A phenylalanine juts from a strand of this target, a CinA C-terminal domain-containing protein from Zetaproteobacteria, beside a second phenylalanine on the last helix. An 89-residue minibinder is modelled against this patch. Every structure and effect on binding here is a computed estimate, and none has been measured.

Target sequence: MRQAETLLSKLRSKSWQLRCVESCTAGGLSAAFGAVSGASDVLDRSWVTYSNQAKIEEVSVDEDLLKAFGAVSAEVVIAMANGAVVGAEHNTVAISISGIAGPGGGSSDKPVGTVFMGFKFPQQAAFAEHYLFTGSRTEIQEKAINQAIKSVLSFAFD

Starting binder: DDEIDELVEEIFELLEQLEDLTEDDDKYSSKEFKKLFRKLLSAVGELEDASGNSDPSDPAPFALSHNPDGDKVDLYVSADALKALKKAQ

Predicted complex (target, then binder):
């Protein structure tokens, strides 16, 4: 059973909407949802904010957070998720992802495979998760996508 | 103002409970952790609404750090977030 299909079904049962804000997954999360028949009932919109300027302009991430913490950080993915629900109905879930899929771009503090995910659920403060995934660039992206879906299922519905 | 004080008290109590749960390996339960964490997020959300301060960049950022080899998570709450909660009282 695909977890994307399960999540969309649970969101639909609550009349909740979904928005995605992606950086390193480059639209792969939104595509996983879009592959499910009937996704348009739940998946409202997505952004691929691949640059810092896109995060600022599209989802209102404070530039000072980017300067202080970098795009791959708990602070920035929380800001991305909160920015995604500005002006939205109270029944909107947001997922944000920012990370280092590699093979380059890592550091000792944030090695390749470092991925932060932000989650905003109705009537709750946003929070972040931090993972260190292993594998090739595409494996890290796939693991991040699958884990983001699993995390919403776990923290919103379990 | 009484509502704000009650919410801040609840938030600190929940943070203490979450810390205690994660420190005792024999008592850690991912289901109980998630239940308490969900209550924490709800209380912070209510505090933001009640205070009229809904700037998401100001509230305490909460992060769960996952060790690839472990079942448990570490809860991180920034020092700036703790200061903001204390000021709300």
């Amino acid at each position: 059973m695909r977890q994307a299909e399960t999540l969309l079904s649970k969101l639909r049962s609550k009349s909740w909407q979904l928005r995605c804000v992606e950086s390193c997954t480059a639209g792969g999360l939104s595509a996983a949802f879009g592959a499910v028949s009937g996704a348009s009932d739940v998946l409202d919109r997505s952004w691929v904010t691949y640059s810092n300027q896109a995060k600022i302009e599209e989802v209102s991430v404070d530039e000072d957070l980017l300067k202080a913490f970098g795009a791959v950080s708990a602070e920035v993915v929380i800001a991305m998720a909160n920015g995604a629900v500005v002006g939205a109905e109270h029944n909107t879930v947001a997922i944000s992802i920012s990370g280092i899929a590699g093979p380059g771009g890592g550091s000792s503090d944030k090695p390749v495979g470092t991925v932060f995910m932000g989650f905003k659920f109705p009537q709750q403060a946003a929070f972040a998760e931090h993972y260190l995934f292993t594998g090739s660039r595409t494996e890290i992206q796939e693991k991040a996508i699958n884990q983001a879906i699993k995390s919403v299922l776990s923290f919103a519905f379990d | 103002d009484d509502e704000i004080d009650e919410l801040v008290e609840e938030i600190f109590e929940l943070l203490e409970q979450l810390e205690d749960l994660t420190e005792d390996d024999d008592k850690y339960s991912s289901k109980e952790f998630k239940k308490l964490f969900r209550k924490l997020l709800s209380a912070v959300g209510e505090l933001e609404d009640a205070s009229g301060n809904s700037d998401p960049s100001d509230p305490a950022p909460f992060a769960l750090s996952h060790n690839p080899d472990g079942d448990k998570v570490d809860l991180y709450v920034s020092a700036d977030a703790l200061k903001a909660l204390k000021k709300a009282q």

The two rings are the target's Phe127 and Phe155. The binder's second helix lies across them and reaches the target loop containing Gln124 and Ala125. Its first strand pairs with the target's strand at Ala128 and His130, and a binder loop approaches the target's Asn82. Edited positions always belong to the binder, and the starting design is the first running best.

Q: Is the Ser42Asn variant, edited in the second helix, predicted to be a poorer binder than the running best?

A: No, an equivalent one, so serine stays. Serine only grazes the target's Gln123 and Gln124, while asparagine rests against Gln124 and hydrogen-bonds to it. A surface hydrogen bond may gain little because water can supply the same thing.

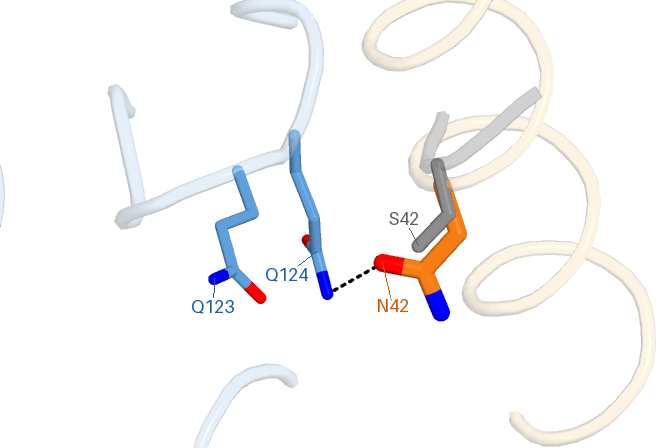
Ser42Asn near the target's Gln123 and Gln124, with the old side chain gray, the new one orange and target residues blue. In every panel, a dashed line is a polar contact in that particular model; the text follows the consensus of the predictions, so the two can differ.

Q: Suppose Leu41Phe were present, one position earlier in that helix. Would predicted binding weaken?

A: Yes, greatly, and leucine stays. Leucine lies against the target's Gln124, Ala125 and Phe127, with a backbone hydrogen bond to Ala125. Phenylalanine keeps all this and adds Ala126, but the binder's Phe62 loses its backbone bond to the target's Ala128. The rigid ring may disturb the neighbouring strand pairing.

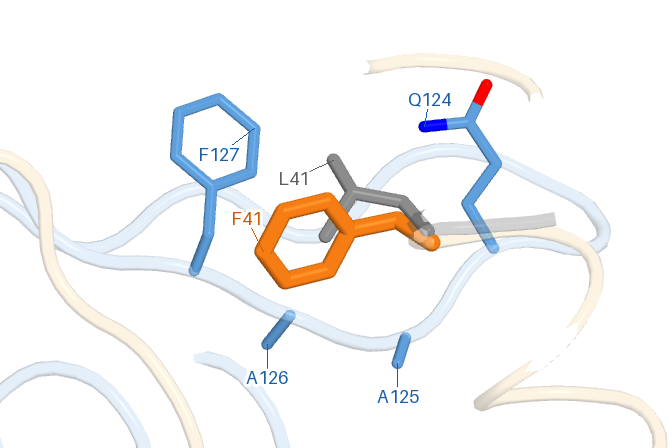
Leu41Phe beside target residues Gln124 to Phe127.

Q: True or false: Leu64Tyr, in the first strand, is expected to outperform the running best.

A: False, the two tie, and leucine is retained. Tyrosine keeps the backbone pairing and the contacts with the target's Phe127 and Glu129, gaining a hydrogen bond to Glu129 but losing touch with Phe155. The binder's His66 meanwhile gives up its own bond to Glu129, so gains and losses may cancel.

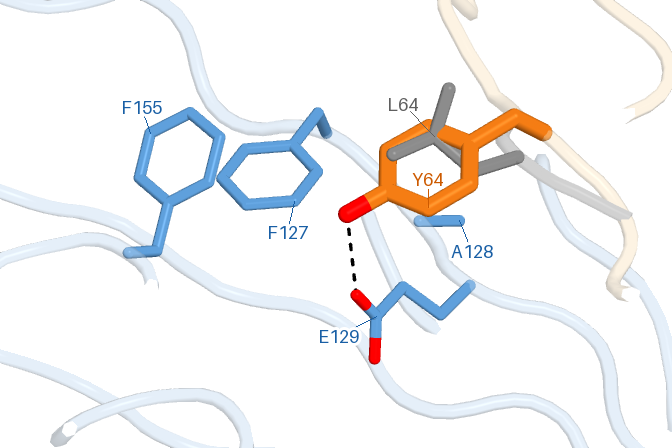
Leu64Tyr with the target's Phe127, Ala128, Glu129 and Phe155.

Q: Is the Leu41Arg variant a poorer binder in the prediction?

A: No, a better one, and it becomes the running best. Like leucine, arginine touches the target's Gln124 and Phe127 and keeps the backbone bond to Ala125. It also reaches Phe121 and hydrogen-bonds to Gln124 and the backbone of Phe155. Its flexible stem seems to suit the aromatic surface, while its charged tip finds polar partners at the edge.

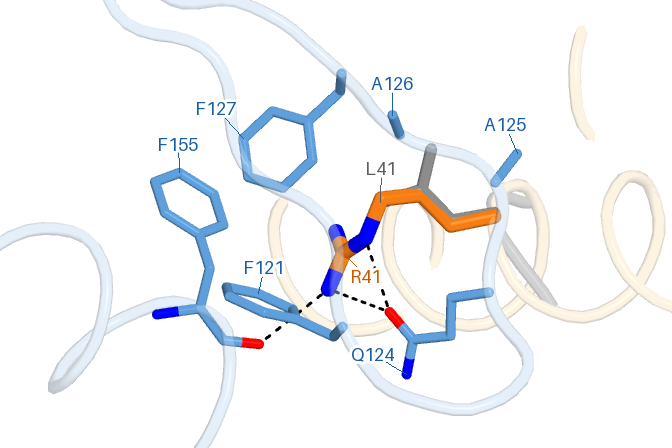
Leu41Arg among the target's Phe121, Gln124, Ala125, Phe127 and Phe155.

Q: Suppose Phe37Ile were present, a helical turn earlier. Would the modelled binder become poorer?

A: Yes, far poorer, so phenylalanine stays. Its ring meets both Phe127 and Phe155 of the target, whereas with isoleucine the binder cannot be placed with any certainty. A shorter, branched side chain probably cannot span the two rings, however hydrophobic it is.

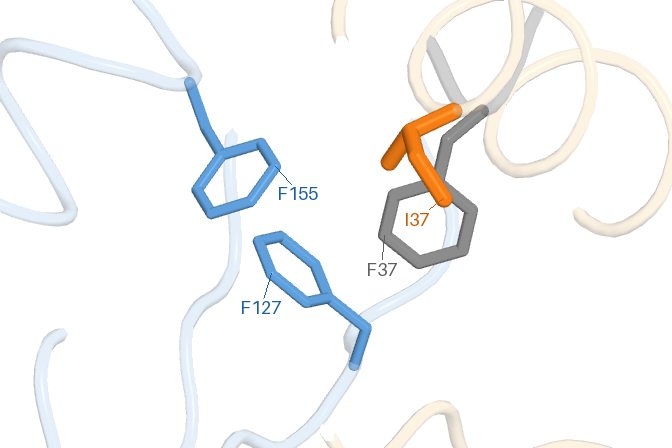
Phe37Ile with the target's Phe127 and Phe155.

Q: True or false: Ala60Ile, in the loop before the first strand, would improve predicted binding.

A: False, it ties and is set aside. Alanine touches the target's Ile78. Isoleucine finds no lasting partner, but the binder's Pro59 takes over the Ile78 contact, which may explain why little changes.

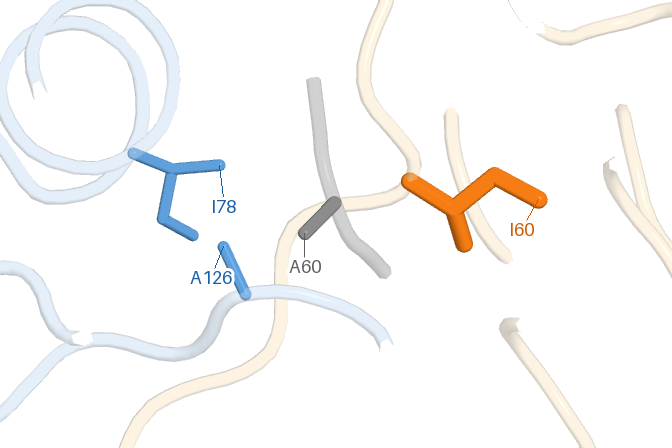
Ala60Ile near the target's Ile78 and Ala126.

Q: Is the Ser57Asn variant, edited in the same loop, expected to bind more poorly?

A: No, about equally, and serine remains. Serine leans on the target's Asp62. Asparagine touches Asp62 and Leu65 and hydrogen-bonds to the backbone of Ser60 and Asp62. These additions bring no evident benefit, perhaps because ordering a loop has its own cost.

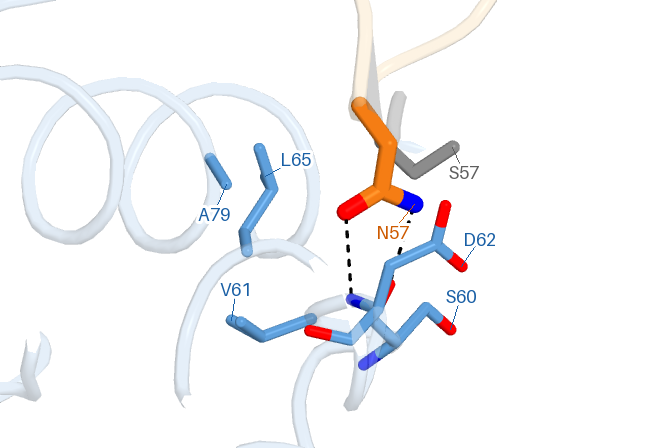
Ser57Asn with the target's Ser60, Asp62 and Leu65.

Q: Suppose Phe37His were present in the second helix. Would predicted binding suffer?

A: Yes, plainly, and phenylalanine is kept. Histidine touches the same target rings, Phe127 and Phe155, but is smaller and more polar. Taken with the isoleucine result, this suggests that the position needs a ring that is both broad and hydrophobic.

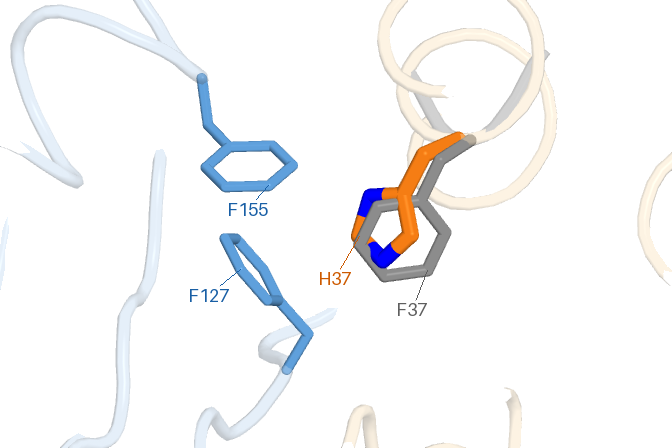
Phe37His against the target's Phe127 and Phe155.

Q: True or false: Arg41Tyr would outperform the running best in the prediction.

A: False, it underperforms, so arginine stays. Tyrosine still touches the target's Phe121, Gln124 and Phe127, but the hydrogen bonds to Gln124, Ala125 and Phe155 vanish and the binder repositions. As with phenylalanine here, a stiff ring seems a poor substitute for a flexible chain.

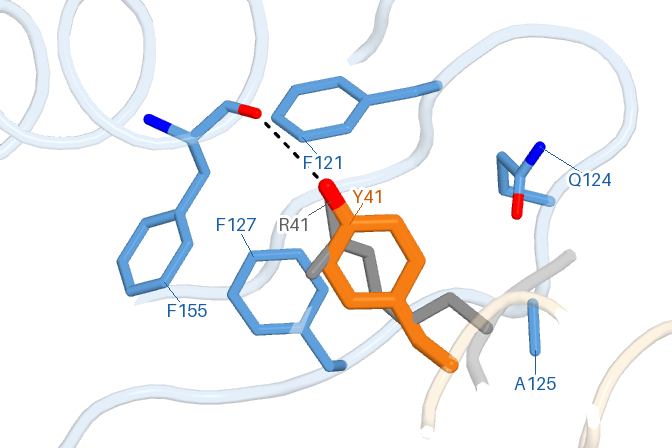
Arg41Tyr with the target's Phe121, Gln124, Ala125, Phe127 and Phe155.

Q: Is the Phe62Trp variant, edited in the first strand, a poorer binder as modelled?

A: Yes, and it is dropped. Phe62 meets the target through a backbone hydrogen bond to Ala128. With tryptophan that bond is gone, the binder moves, and its His66 leaves the target's Tyr131. The larger ring may upset how the strand sits.

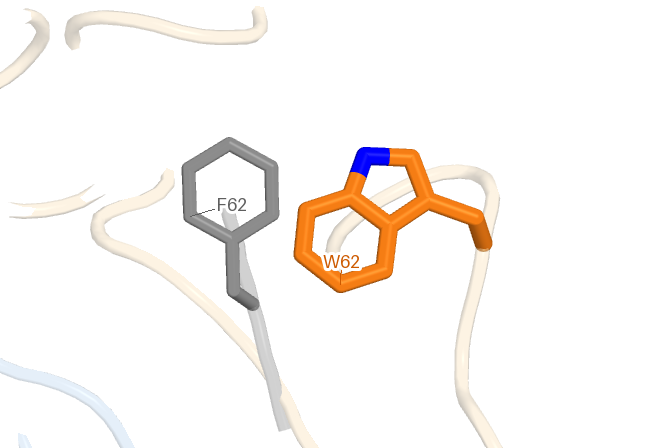
Phe62Trp, with the old binder laid onto the new pose and no target residue close enough to draw.

Q: Suppose Pro56Ile were present in the loop. Would the binder be expected to fare worse?

A: No, about as well as before, and proline stays. Its contacts with the target's Asn82 and Val86 disappear with isoleucine, while the binder's Lys34, Arg38 and Ala60 pick up contacts elsewhere. The proline's contribution appears replaceable.

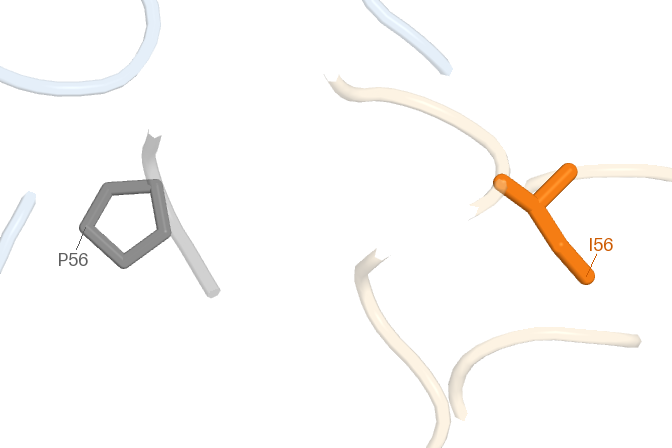
Pro56Ile, with the old binder laid onto the new pose and no target residue close enough to draw.

Q: True or false: the loop edit Ala60Leu is predicted to beat the running best.

A: False, they tie, so alanine remains. Leucine gives up the target's Ile78 and only brushes Ala126, while the binder's Arg38 gains a hydrogen bond to the backbone of Asp158. Neither larger hydrophobic residue tried here seems to find a pocket.

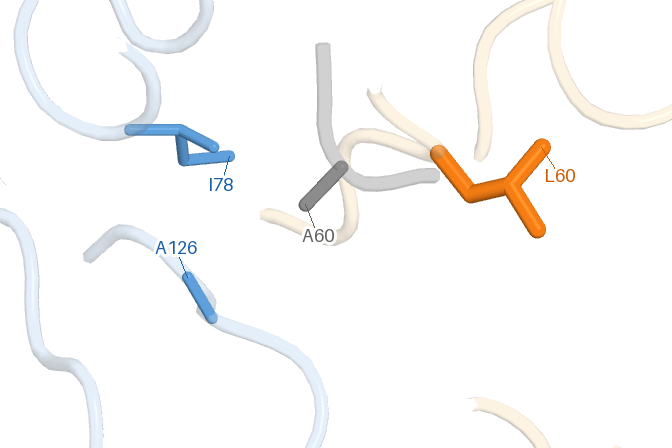
Ala60Leu near the target's Ile78 and Ala126.

Q: Is the Ser65Gln variant, edited in the first strand, predicted to be a poorer binder?

A: No, an equivalent one, and it is not adopted. In the running best, serine has only glancing contact with the target's His130. The longer glutamine lies along it and forms a hydrogen bond, but this polar pairing may merely replace bonds to water.

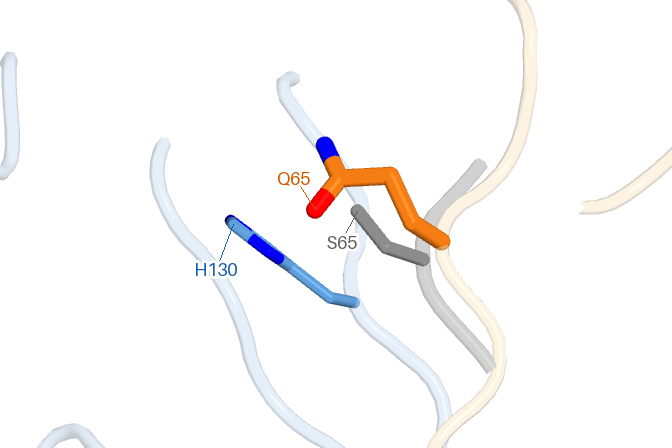
Ser65Gln beside the target's His130.

Q: Suppose Val44Tyr were present in the second helix. Would modelled binding decline?

A: No, it is about as good as before, and valine stays. Both side chains touch only Ala125 on the target. The extra bulk finds no new partner and presumably points toward solvent.

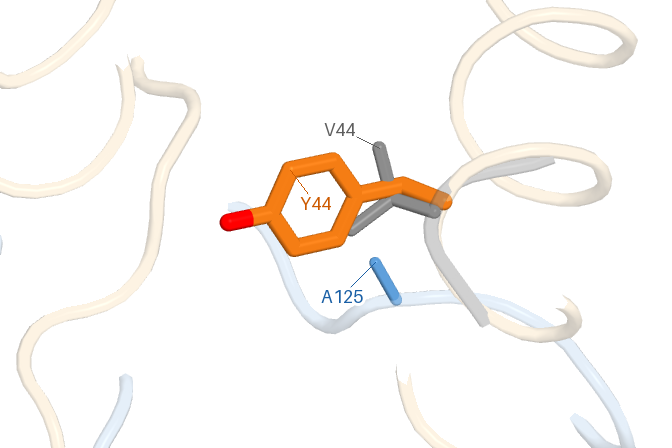
Val44Tyr beside the target's Ala125.

Q: True or false: Gly45Ala, at the next helical position, is expected to outperform the running best.

A: True, and it becomes the running best, carrying Arg41 with it. Glycine only skims the target's Gln123 to Ala125, whereas alanine's methyl group settles against Gln124 and Ala125. Alanine also generally stabilizes helices better than glycine. The binder resettles too: its His66 trades the target's Tyr131 for Phe155 and a backbone bond to Ala128, and its Pro68 now meets Tyr131. Any of these effects could contribute.

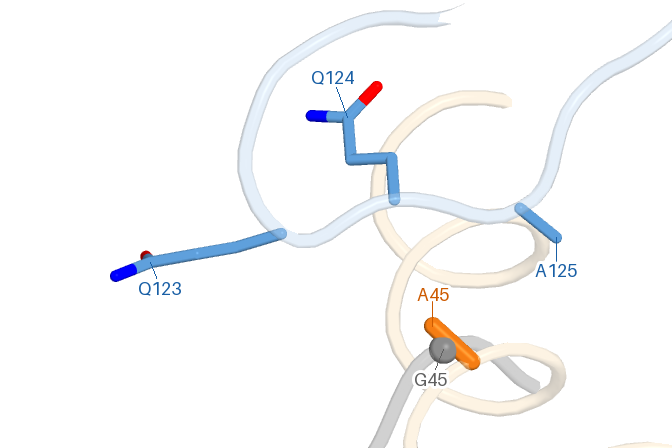
Gly45Ala against the target's Gln123, Gln124 and Ala125.

Q: Is the Pro59Gly variant, edited in the loop, a poorer binder in the model?

A: Yes, so proline is kept. Proline now rests on the target's Asp62 and Leu65, and glycine holds neither. The binder moves, losing the newly gained contacts of its Ala45 with Ala125, His66 with Ala128, and Pro68 with Tyr131. Proline's rigidity and nonpolar ring may both help hold the arrangement.

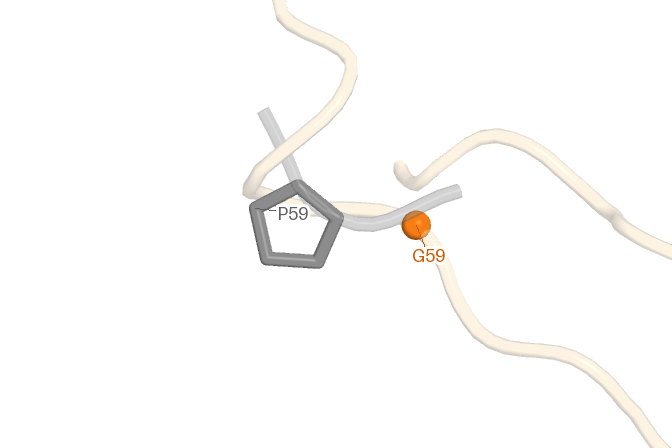
Pro59Gly, with the old binder laid onto the new pose and no target residue close enough to draw.

Q: Suppose Leu64Ala were present in the first strand. Would predicted binding be poorer?

A: Yes, much poorer, and leucine stays. Leucine covers the target's Phe127 and bonds through its backbone to Ala128. Alanine keeps neither contact, the binder is displaced, and its His66 loses hydrogen bonds to the target's Ala128 and Glu129. Since tyrosine was tolerated earlier, the likely need is enough bulk to reach Phe127.

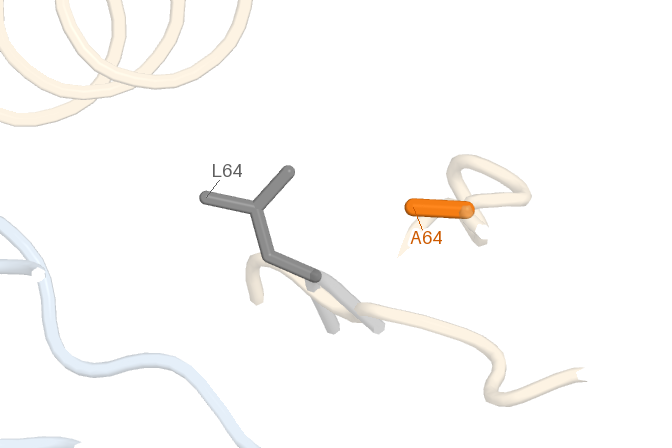
Leu64Ala, with the old binder laid onto the new pose and no target residue close enough to draw.

Q: True or false: the loop edit Ser57Asn, now made alongside Ala45, would improve predicted binding.

A: False, it underperforms by a wide margin, and serine stays. Serine scarcely meets the target's Ser60 and Asp62, while asparagine again bonds to their backbone and touches Leu65. This time the binder moves. Its strand regains earlier pairings, but its Phe33, Ala45 and Pro59 lose the target's Phe155, Ala125 and Leu65, respectively. The once neutral edit seems to conflict with the arrangement that came with Ala45.

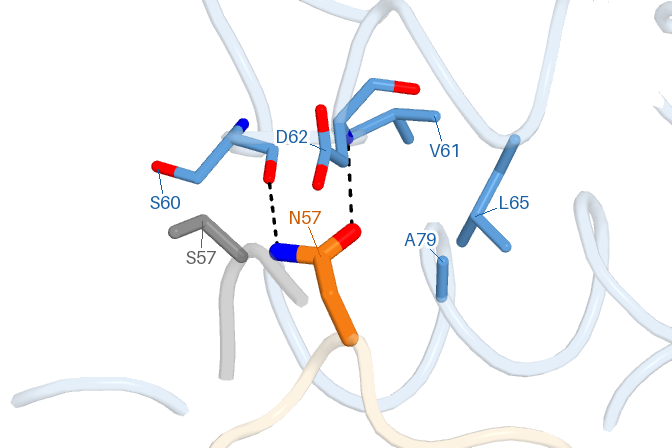
Ser57Asn near the target's Ser60, Asp62 and Leu65, with the old binder laid onto the new pose.

The best design overall is Leu41Arg/Gly45Ala, predicted to bind far better than the start, with a confidently modelled interface.

Final binder: DDEIDELVEEIFELLEQLEDLTEDDDKYSSKEFKKLFRKLRSAVAELEDASGNSDPSDPAPFALSHNPDGDKVDLYVSADALKALKKAQ

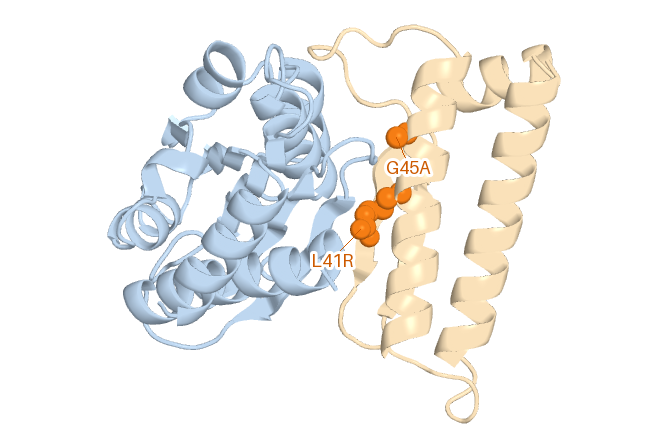
The final complex, with the target pale blue, the binder pale orange and the side chains that differ from the start as orange spheres.

The predictions favor a binder that covers the target's Phe127 and Phe155, using phenylalanine at binder position 37 and a substantial side chain, such as leucine, at 64. At 41 they favor arginine, which combines a flexible stem with hydrogen bonds to the target's Gln124 and the backbone of Phe155. Alanine suits position 45, against the target's Gln124 and Ala125, and proline suits 59, against Asp62 and Leu65. The binder's strand is anchored by backbone bonds from Leu64 and His66 to the target's Ala128.

They disfavor isoleucine or histidine at 37, aromatic rings at 41, glycine at 59, tryptophan at 62, alanine at 64, and asparagine at 57 once Ala45 is present. Added hydrogen bonds at 42 or 65 and added bulk at 44 or 60 bring no predicted gain, so a new contact is best judged by what happens to the whole interface.